Q: The target is the anti-sigma factor antagonist from Micromonospora: MHTKPGQLLSTSVADLRITLTNIGGHLLRVSVAGEVDFATSDELRAALDAVLADLTGTPVEVDLAEVPFLDSSGVHALLDAYAGAADRDCRLVVANAQPVVRRVLEITGVLALLGLAPAGR

The starting binder is this nanobody: QVQLVESGGGLVQAGGSLRLSCAASGSGFKILNMGWYRQAPGKQREVVATSRTNGSTNYADSVKGRFTISRDNDKNTVDLQMNNLKPEDTADYYCRALIRLQGYRFDAYWGQGTQVTVSS

Modelled complex:
Amino acid sequence: MHTKPGQLLSTSVADLRITLTNIGGHLLRVSVAGEVDFATSDELRAALDAVLADLTGTPVEVDLAEVPFLDSSGVHALLDAYAGAADRDCRLVVANAQPVVRRVLEITGVLALLGLAPAGR
Amino acid sequence: QVQLVESGGGLVQAGGSLRLSCAASGSGFKILNMGWYRQAPGKQREVVATSRTNGSTNYADSVKGRFTISRDNDKNTVDLQMNNLKPEDTADYYCRALIRLQGYRFDAYWGQGTQVTVSS
Repeated sequence: MHTKPGQLLSTSVADLRITLTNIGGHLLRVSVAGEVDFATSDELRAALDAVLADLTGTPVEVDLAEVPFLDSSGVHALLDAYAGAADRDCRLVVANAQPVVRRVLEITGVLALLGLAPAGR
Repeated sequence: QVQLVESGGGLVQAGGSLRLSCAASGSGFKILNMGWYRQAPGKQREVVATSRTNGSTNYADSVKGRFTISRDNDKNTVDLQMNNLKPEDTADYYCRALIRLQGYRFDAYWGQGTQVTVSS
């Protein structure tokens, strides 16, 4: 048996990092780092579900600043989280999307749903 | 610390079946997501199947209808039943878990891997 070379993956499809920051007790920020695709989207869904299950009305912000890529799997993960937040009367917003990711969220209509109450309201 | 231990790999003829198991050991954590990934020689690691705590599952197209992921929350295990195996399923299979530690910290862990070889 030859030893495996270890986990030296420069762009591992399963290298998503998720960090929680409580902002003054009035906002919970969920910071996501890495690519959100078919290989990682279930981890994002699982993390957001866990966060929402513990909430007692605190708004949640999904910070996408460190997400260089997000595809349809990522869109579905965010939509599922939005539905979960709505069921709990909690606000869920996205922030800091990089240009490529923002375009995906705009084209799919996700920004109209996942942002704060739409600006026209 | 949390450790993931895979078992069940081996050599099997094409058309055969194997059942992989992954057990998470340790305490003070809740498993949010567990899954199986594989890496064939010379290829990048790919997702095979995942299972979230709520029972939702997701499968790569290449294994749908042939592989079934299941988990036992009491034992902190996730199994992969692999049926109708093909030579292209030959790979190292790795377990990965996203866990929640106290203080709302998320971490992910990999197992050491188990080799599956499918001969024609």

A: Nothing here is measured; all structures and effects on binding are computed predictions.

Q: With each chain numbered sequentially, is Arg96→Gln in the binder's CDR3 favourable or unfavourable for binding?

A: Strongly unfavourable, by prediction. Arg96 forms a salt bridge with target Glu43, hydrogen-bonds to the backbone of target Ala14 and packs against both. With glutamine, no reliable pose emerges. A shorter, neutral side chain cannot supply the charge pairing, which probably accounts for the loss.

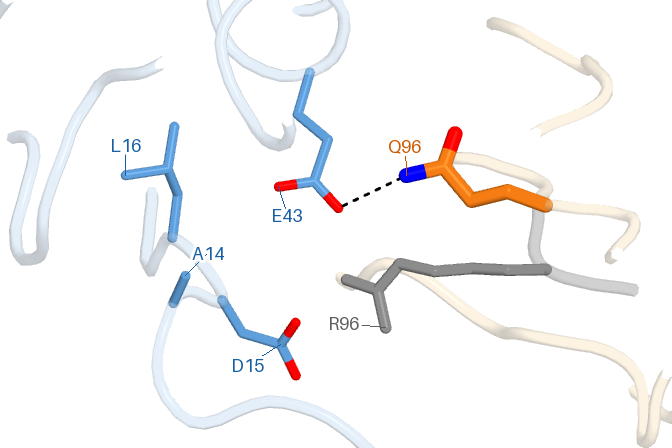
Arg96→Gln is shown with the old side chain in gray, the new in orange, and target Ala14, Asp15, Leu16 and Glu43 in blue. Throughout, dashed lines are the polar contacts of just the one model drawn; a bond that most other predictions lack is treated as absent in the text.

Q: Would Tyr59→Glu in CDR2 be a step backward for this binder?

A: No, the prediction is more like standing still, so the parent stays. Either residue only grazes target Phe38. Elsewhere, binder Asn33 gains packing against target Glu43 and binder Asn58 a hydrogen bond to target Asp42, without evident benefit.

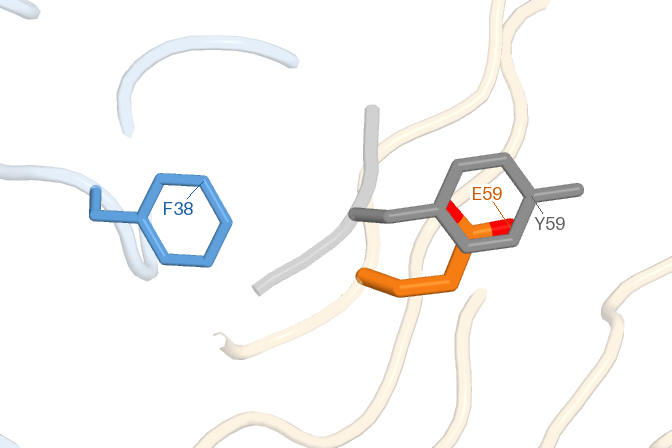
Tyr59→Glu is shown beside target Phe38.

Q: Does Phe106→Pro in CDR3 improve recognition of the target?

A: No, predicted recognition worsens greatly. The phenyl ring rests on a hydrophobic patch of target Ile18, Leu20, Ala47 and Val51, whereas the proline variant cannot be placed with confidence. Proline removes the ring and restricts the backbone, and either could be responsible.

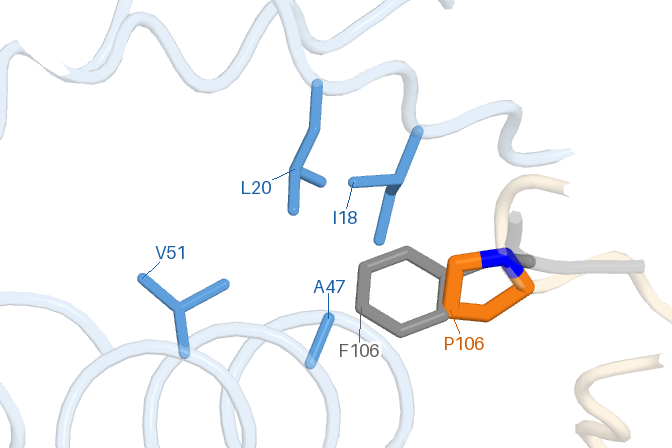
Phe106→Pro is laid onto the parent's pose, with target Ile18, Leu20, Ala47 and Val51.

Q: Does Asn33→Ala in CDR1 make the binder stick better?

A: Yes, it improves predicted binding, and this variant becomes the parent. Asn33 brushes target Asp42, Glu43 and Ala46, while alanine brushes only Ala46. Removing a polar group with no good partner may ease the fit against this helix. Binder Asn58 also gains a hydrogen bond to target Asp42, though the same bond accompanies Tyr59→Glu without an improvement.

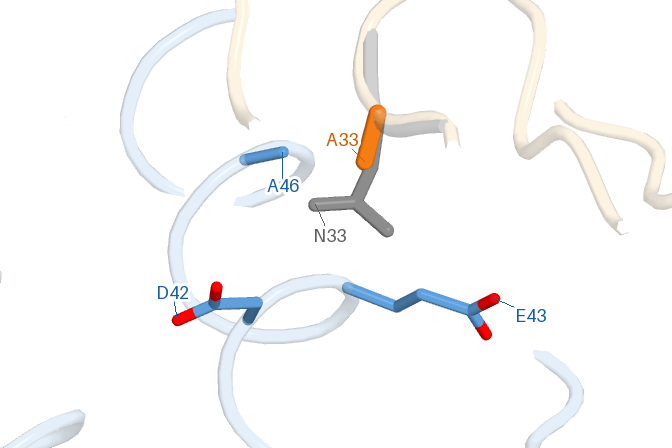
Asn33→Ala is shown with target Asp42, Glu43 and Ala46.

Q: Is Arg105→Thr in CDR3 an upgrade on that parent?

A: No, more of a sidegrade as modelled, and it is not kept. Neither residue makes lasting contact with the target, so this charge seems dispensable. A hydrogen bond appears between binder Arg96 and the backbone of target Leu16, to little effect.

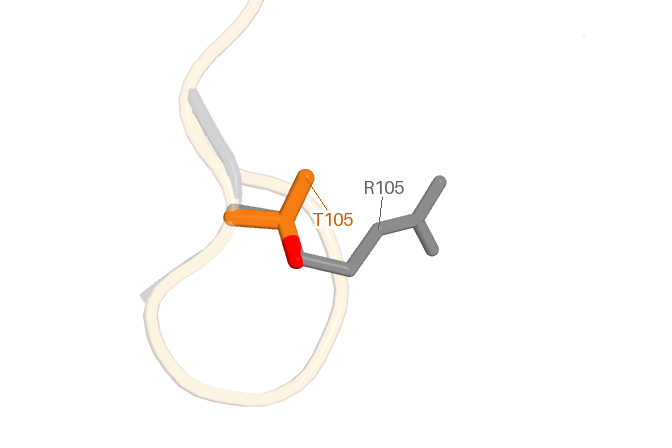
Arg105→Thr is shown with no target residue near enough to draw.

Q: Is the variant with Thr50→Phe in CDR2 better than the parent, worse, or the same?

A: Far worse, in the prediction. Thr50 sits against target Asp42 and hydrogen-bonds to it, while phenylalanine leaves the binder without a dependable pose. The large ring offers no hydroxyl to the carboxylate and probably crowds it.

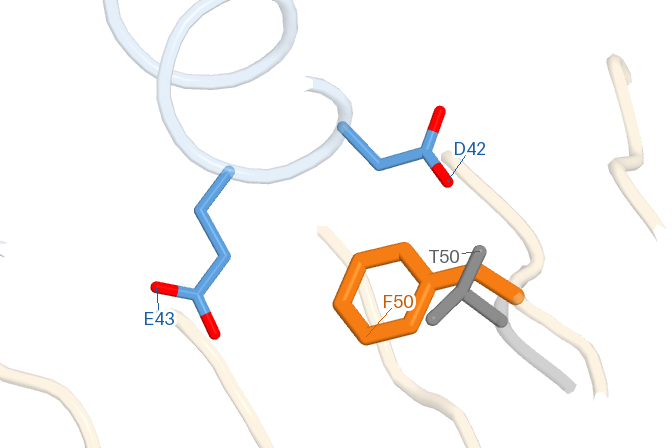
Thr50→Phe is shown with target Asp42 and Glu43.

Q: Is Phe106→Tyr in CDR3 a favourable or an unfavourable substitution?

A: It is predicted to be highly unfavourable. In this parent, Phe106 contacts target Ile18, Ala47 and Val51. Tyrosine instead meets target Leu20 and hydrogen-bonds to target Asp54 in a shifted pose. Binder Leu98 gains contact with target Ala47, but binder Arg52 loses its salt bridge to target Asp42, and binder Tyr104 leaves Asp54. The hydroxyl may suit the hydrophobic patch so poorly that the binder moves to give it a polar partner.

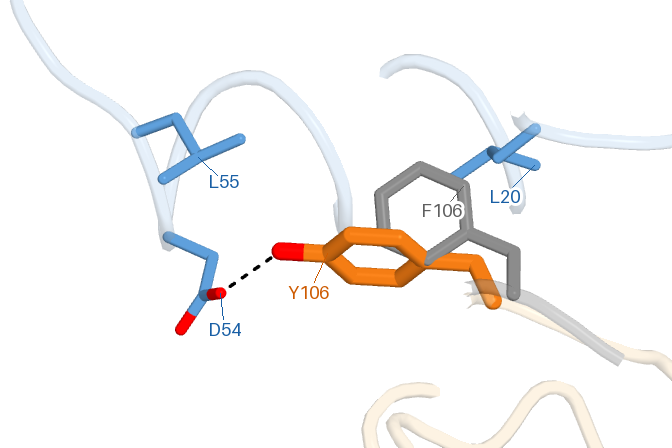
Phe106→Tyr is shown with the parent laid onto the new pose, near target Leu20, Asp54 and Leu55.

Q: Would Tyr104→Phe in CDR3 set the binder back?

A: No, predicted binding holds level, and the parent is unchanged. Tyrosine lies against target Leu20, Val51 and Asp54, and phenylalanine keeps only Leu20. The hydroxyl and the extra contacts apparently contribute little.

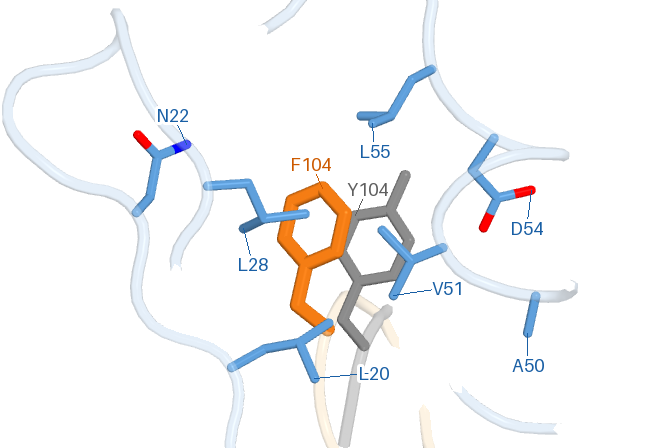
Tyr104→Phe is shown among target residues including Leu20, Val51 and Asp54.

Q: Does Phe106→Val in CDR3 confer better recognition?

A: No, modelled recognition falls sharply. Valine touches target Ile18 and Leu20 on the strand but misses Ala47 and Val51 on the helix. As the pose moves, binder Arg96 gains a hydrogen bond to the backbone of target Leu16, while binder Leu32, Asn58 and Tyr104 lose packing against target Ala46, Phe38 and Asp54, respectively. Taken with proline and tyrosine, this suggests that the site needs a fully nonpolar side chain large enough to span strand and helix.

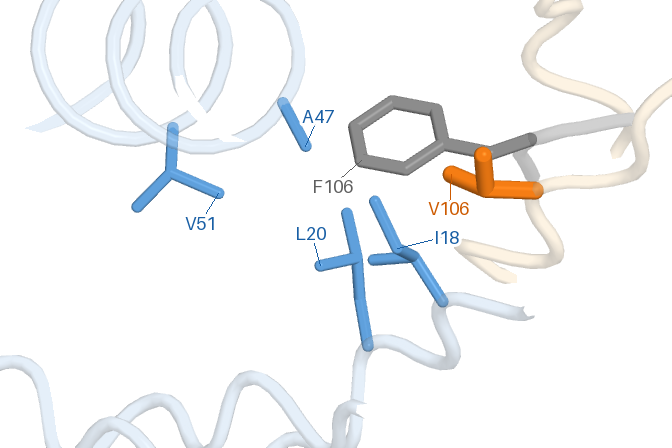
Phe106→Val is shown with target Ile18, Leu20, Ala47 and Val51.

Q: Does the binder hold the target more tightly with Tyr59→Asn in CDR2?

A: No, predicted binding stays roughly where it is, and tyrosine remains. Asparagine makes the same glancing contact with target Phe38 as tyrosine and glutamate, so the position looks peripheral.

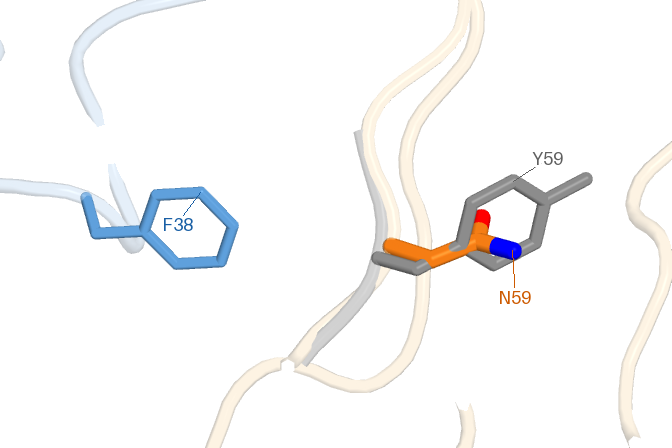
Tyr59→Asn is shown next to target Phe38.

Q: Does Arg96→Ile in CDR3 count as an upgrade?

A: No, it is a large predicted downgrade. The parent's arginine packs against target Glu43 and pairs with its charge, while isoleucine yields no trustworthy pose. Neither a polar nor a hydrophobic neutral replacement serves, which points to the positive charge, perhaps together with arginine's reach.

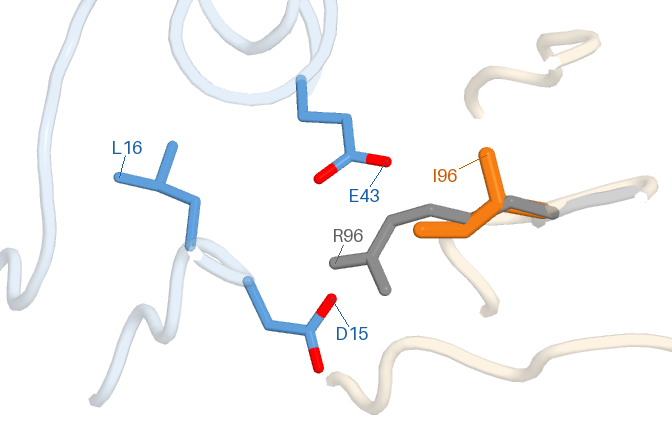
Arg96→Ile is laid onto the parent's pose, with target Asp15, Leu16 and Glu43.

Q: How does Thr50→His in CDR2 compare with the parent: better, worse, or the same?

A: Worse, as computed. Histidine still touches target Asp42 but loses threonine's hydrogen bond. The binder shifts, separating its Leu32 from target Ala46 and its Tyr104 from target Asp54. Both rings tried here do harm, so the space seems suited to a small hydrogen-bond donor.

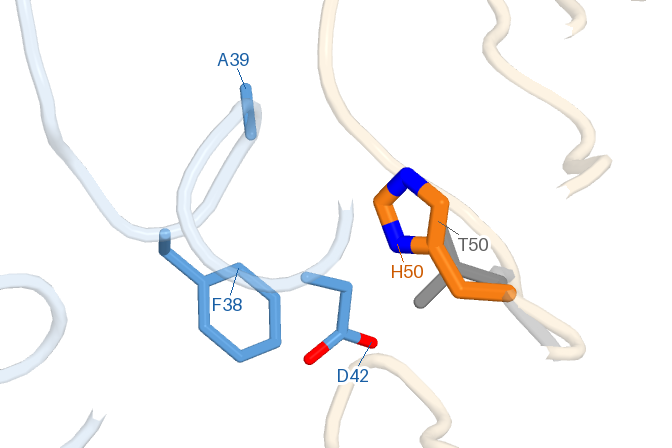
Thr50→His is shown with target Phe38, Ala39 and Asp42.

Q: Is Ala108→Pro in CDR3 favourable or unfavourable?

A: Favourable for predicted binding, and it joins Ala33 in the parent. Alanine has no stable contact, whereas proline nestles against target Asp15, Leu16 and Arg17. The pose changes and the framework finds new partners: binder Tyr37 meets target Val13, binder Gln44 meets target Ser12, and the backbone of binder Arg45 hydrogen-bonds to that serine. In exchange, binder Leu32 and Tyr104 lose contact with target Ala46 and Asp54, and binder Asn58 loses its bond to target Asp42. Proline may help both by adding surface and by stiffening the loop.

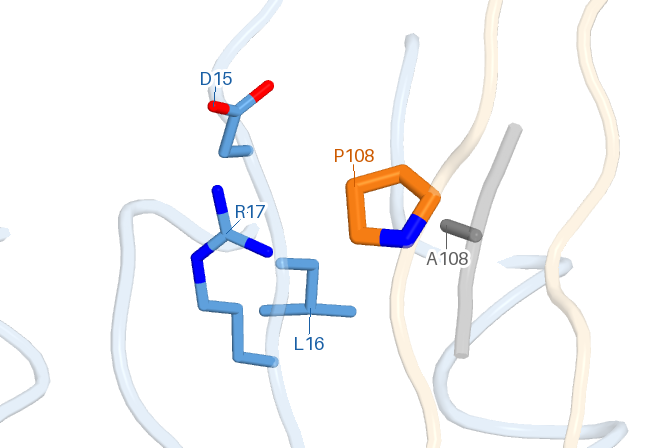
Ala108→Pro is shown with target Asp15, Leu16 and Arg17.

Q: Would Pro108→Gly at that same position be a step backward?

A: Yes, modelled binding worsens, so proline stays. Glycine gives up the packing against target Asp15, Leu16 and Arg17, and the pose moves again. The new framework contacts with target Ser12 and Val13 disappear. Binder Tyr37 and Arg96 settle against target Ala14, and binder Leu32 returns to target Ala46, without making up the difference. Like alanine, glycine lacks the ring that seems to support the parent's arrangement.

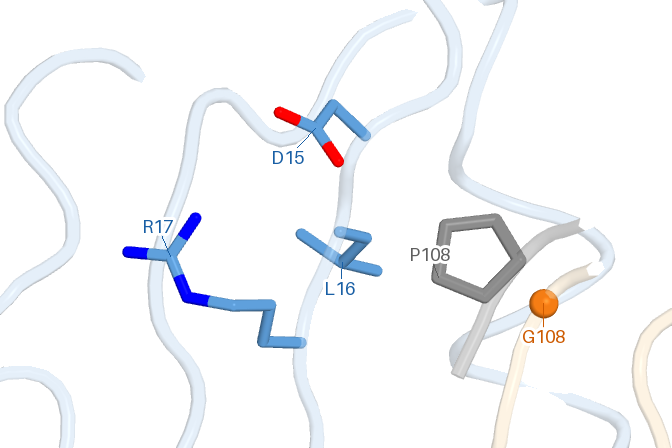
Pro108→Gly is shown with target Asp15, Leu16 and Arg17.

Q: Does Leu98→Gln in CDR3 improve recognition?

A: Yes, predicted recognition improves, and the substitution is carried forward. Leucine simply rests against target Glu43. Glutamine keeps that contact and adds a hydrogen bond to the Glu43 backbone, a plausible source of the gain. Binder Leu32 and Ala33 also pick up target Ala46 and Glu43, and binder Gln39 bonds to the backbone of target Ser10. Binder Arg100 loses its salt bridge to target Asp54, and Pro108 its contact with target Leu16.

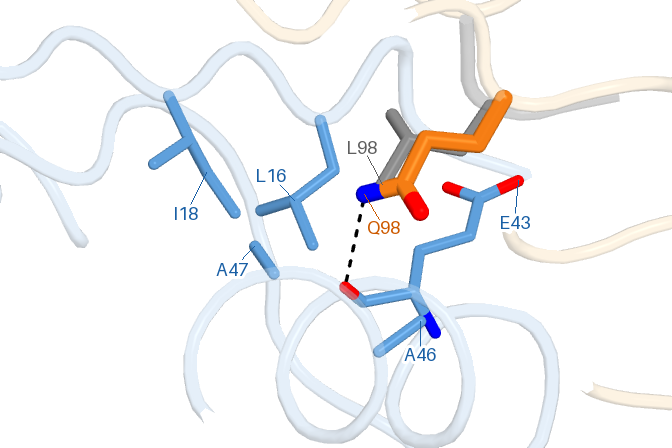
Leu98→Gln is shown with target Leu16, Ile18, Glu43, Ala46 and Ala47.

Q: Does Tyr104→Gly in CDR3 make the binder stick any better?

A: No, expected binding is about the same, and the parent keeps tyrosine. In this pose, either residue forms a backbone-to-backbone hydrogen bond with target Leu20, which probably explains why the ring is expendable. Binder Gln39 and Arg45 lose their bonds to the backbone of target Ser10 at no clear cost.

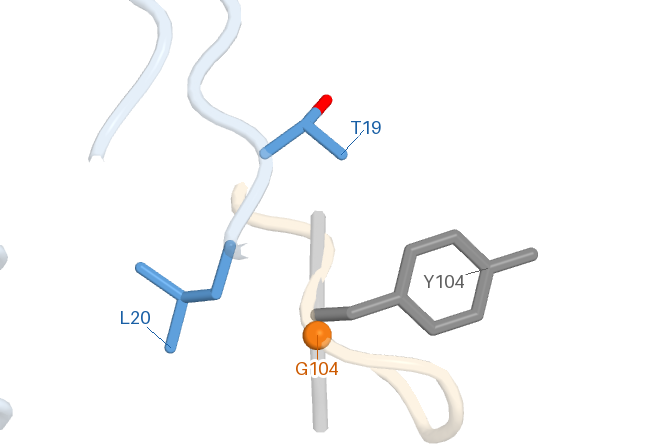
Tyr104→Gly is shown with target Thr19 and Leu20.

Q: Which design is best overall?

A: The one combining Asn33→Ala, Leu98→Gln and Ala108→Pro. It has a confidently modelled interface and is predicted to bind far better than the starting nanobody.

Its sequence is: QVQLVESGGGLVQAGGSLRLSCAASGSGFKILAMGWYRQAPGKQREVVATSRTNGSTNYADSVKGRFTISRDNDKNTVDLQMNNLKPEDTADYYCRAQIRLQGYRFDPYWGQGTQVTVSS

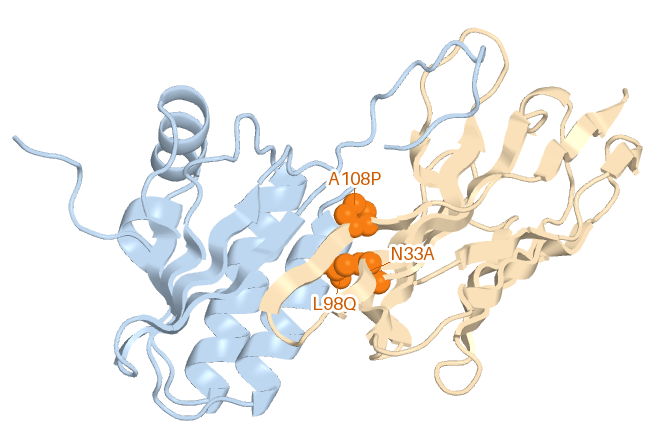
The whole final complex is shown with the target in pale blue, the binder in pale orange, and the side chains changed from the start as orange spheres.

Q: What does this target want from a binder?

A: The predictions favour three anchors on the binder: a long, positive side chain at 96 for target Glu43, a small hydrogen-bond donor at 50 for target Asp42, and a nonpolar aromatic ring at 106 for the patch around target Ile18, Leu20 and Ala47. Binder Arg52 also pairs with target Asp42 and Asp49, and binder Tyr37 and Val47 cover the target's Phe38 and Ala39 loop, though no step tests these residues.

Around the anchors, the predictions prefer a small residue at 33, a glutamine at 98 that reaches the backbone of target Glu43, and proline at 108 against target Asp15 and Arg17. Binder positions 59, 104 and 105 tolerate the substitutions tried. What the predictions argue against is removing the charge at 96, putting a bulky ring at 50, using glycine at 108, and shrinking Phe106 or giving it a hydroxyl.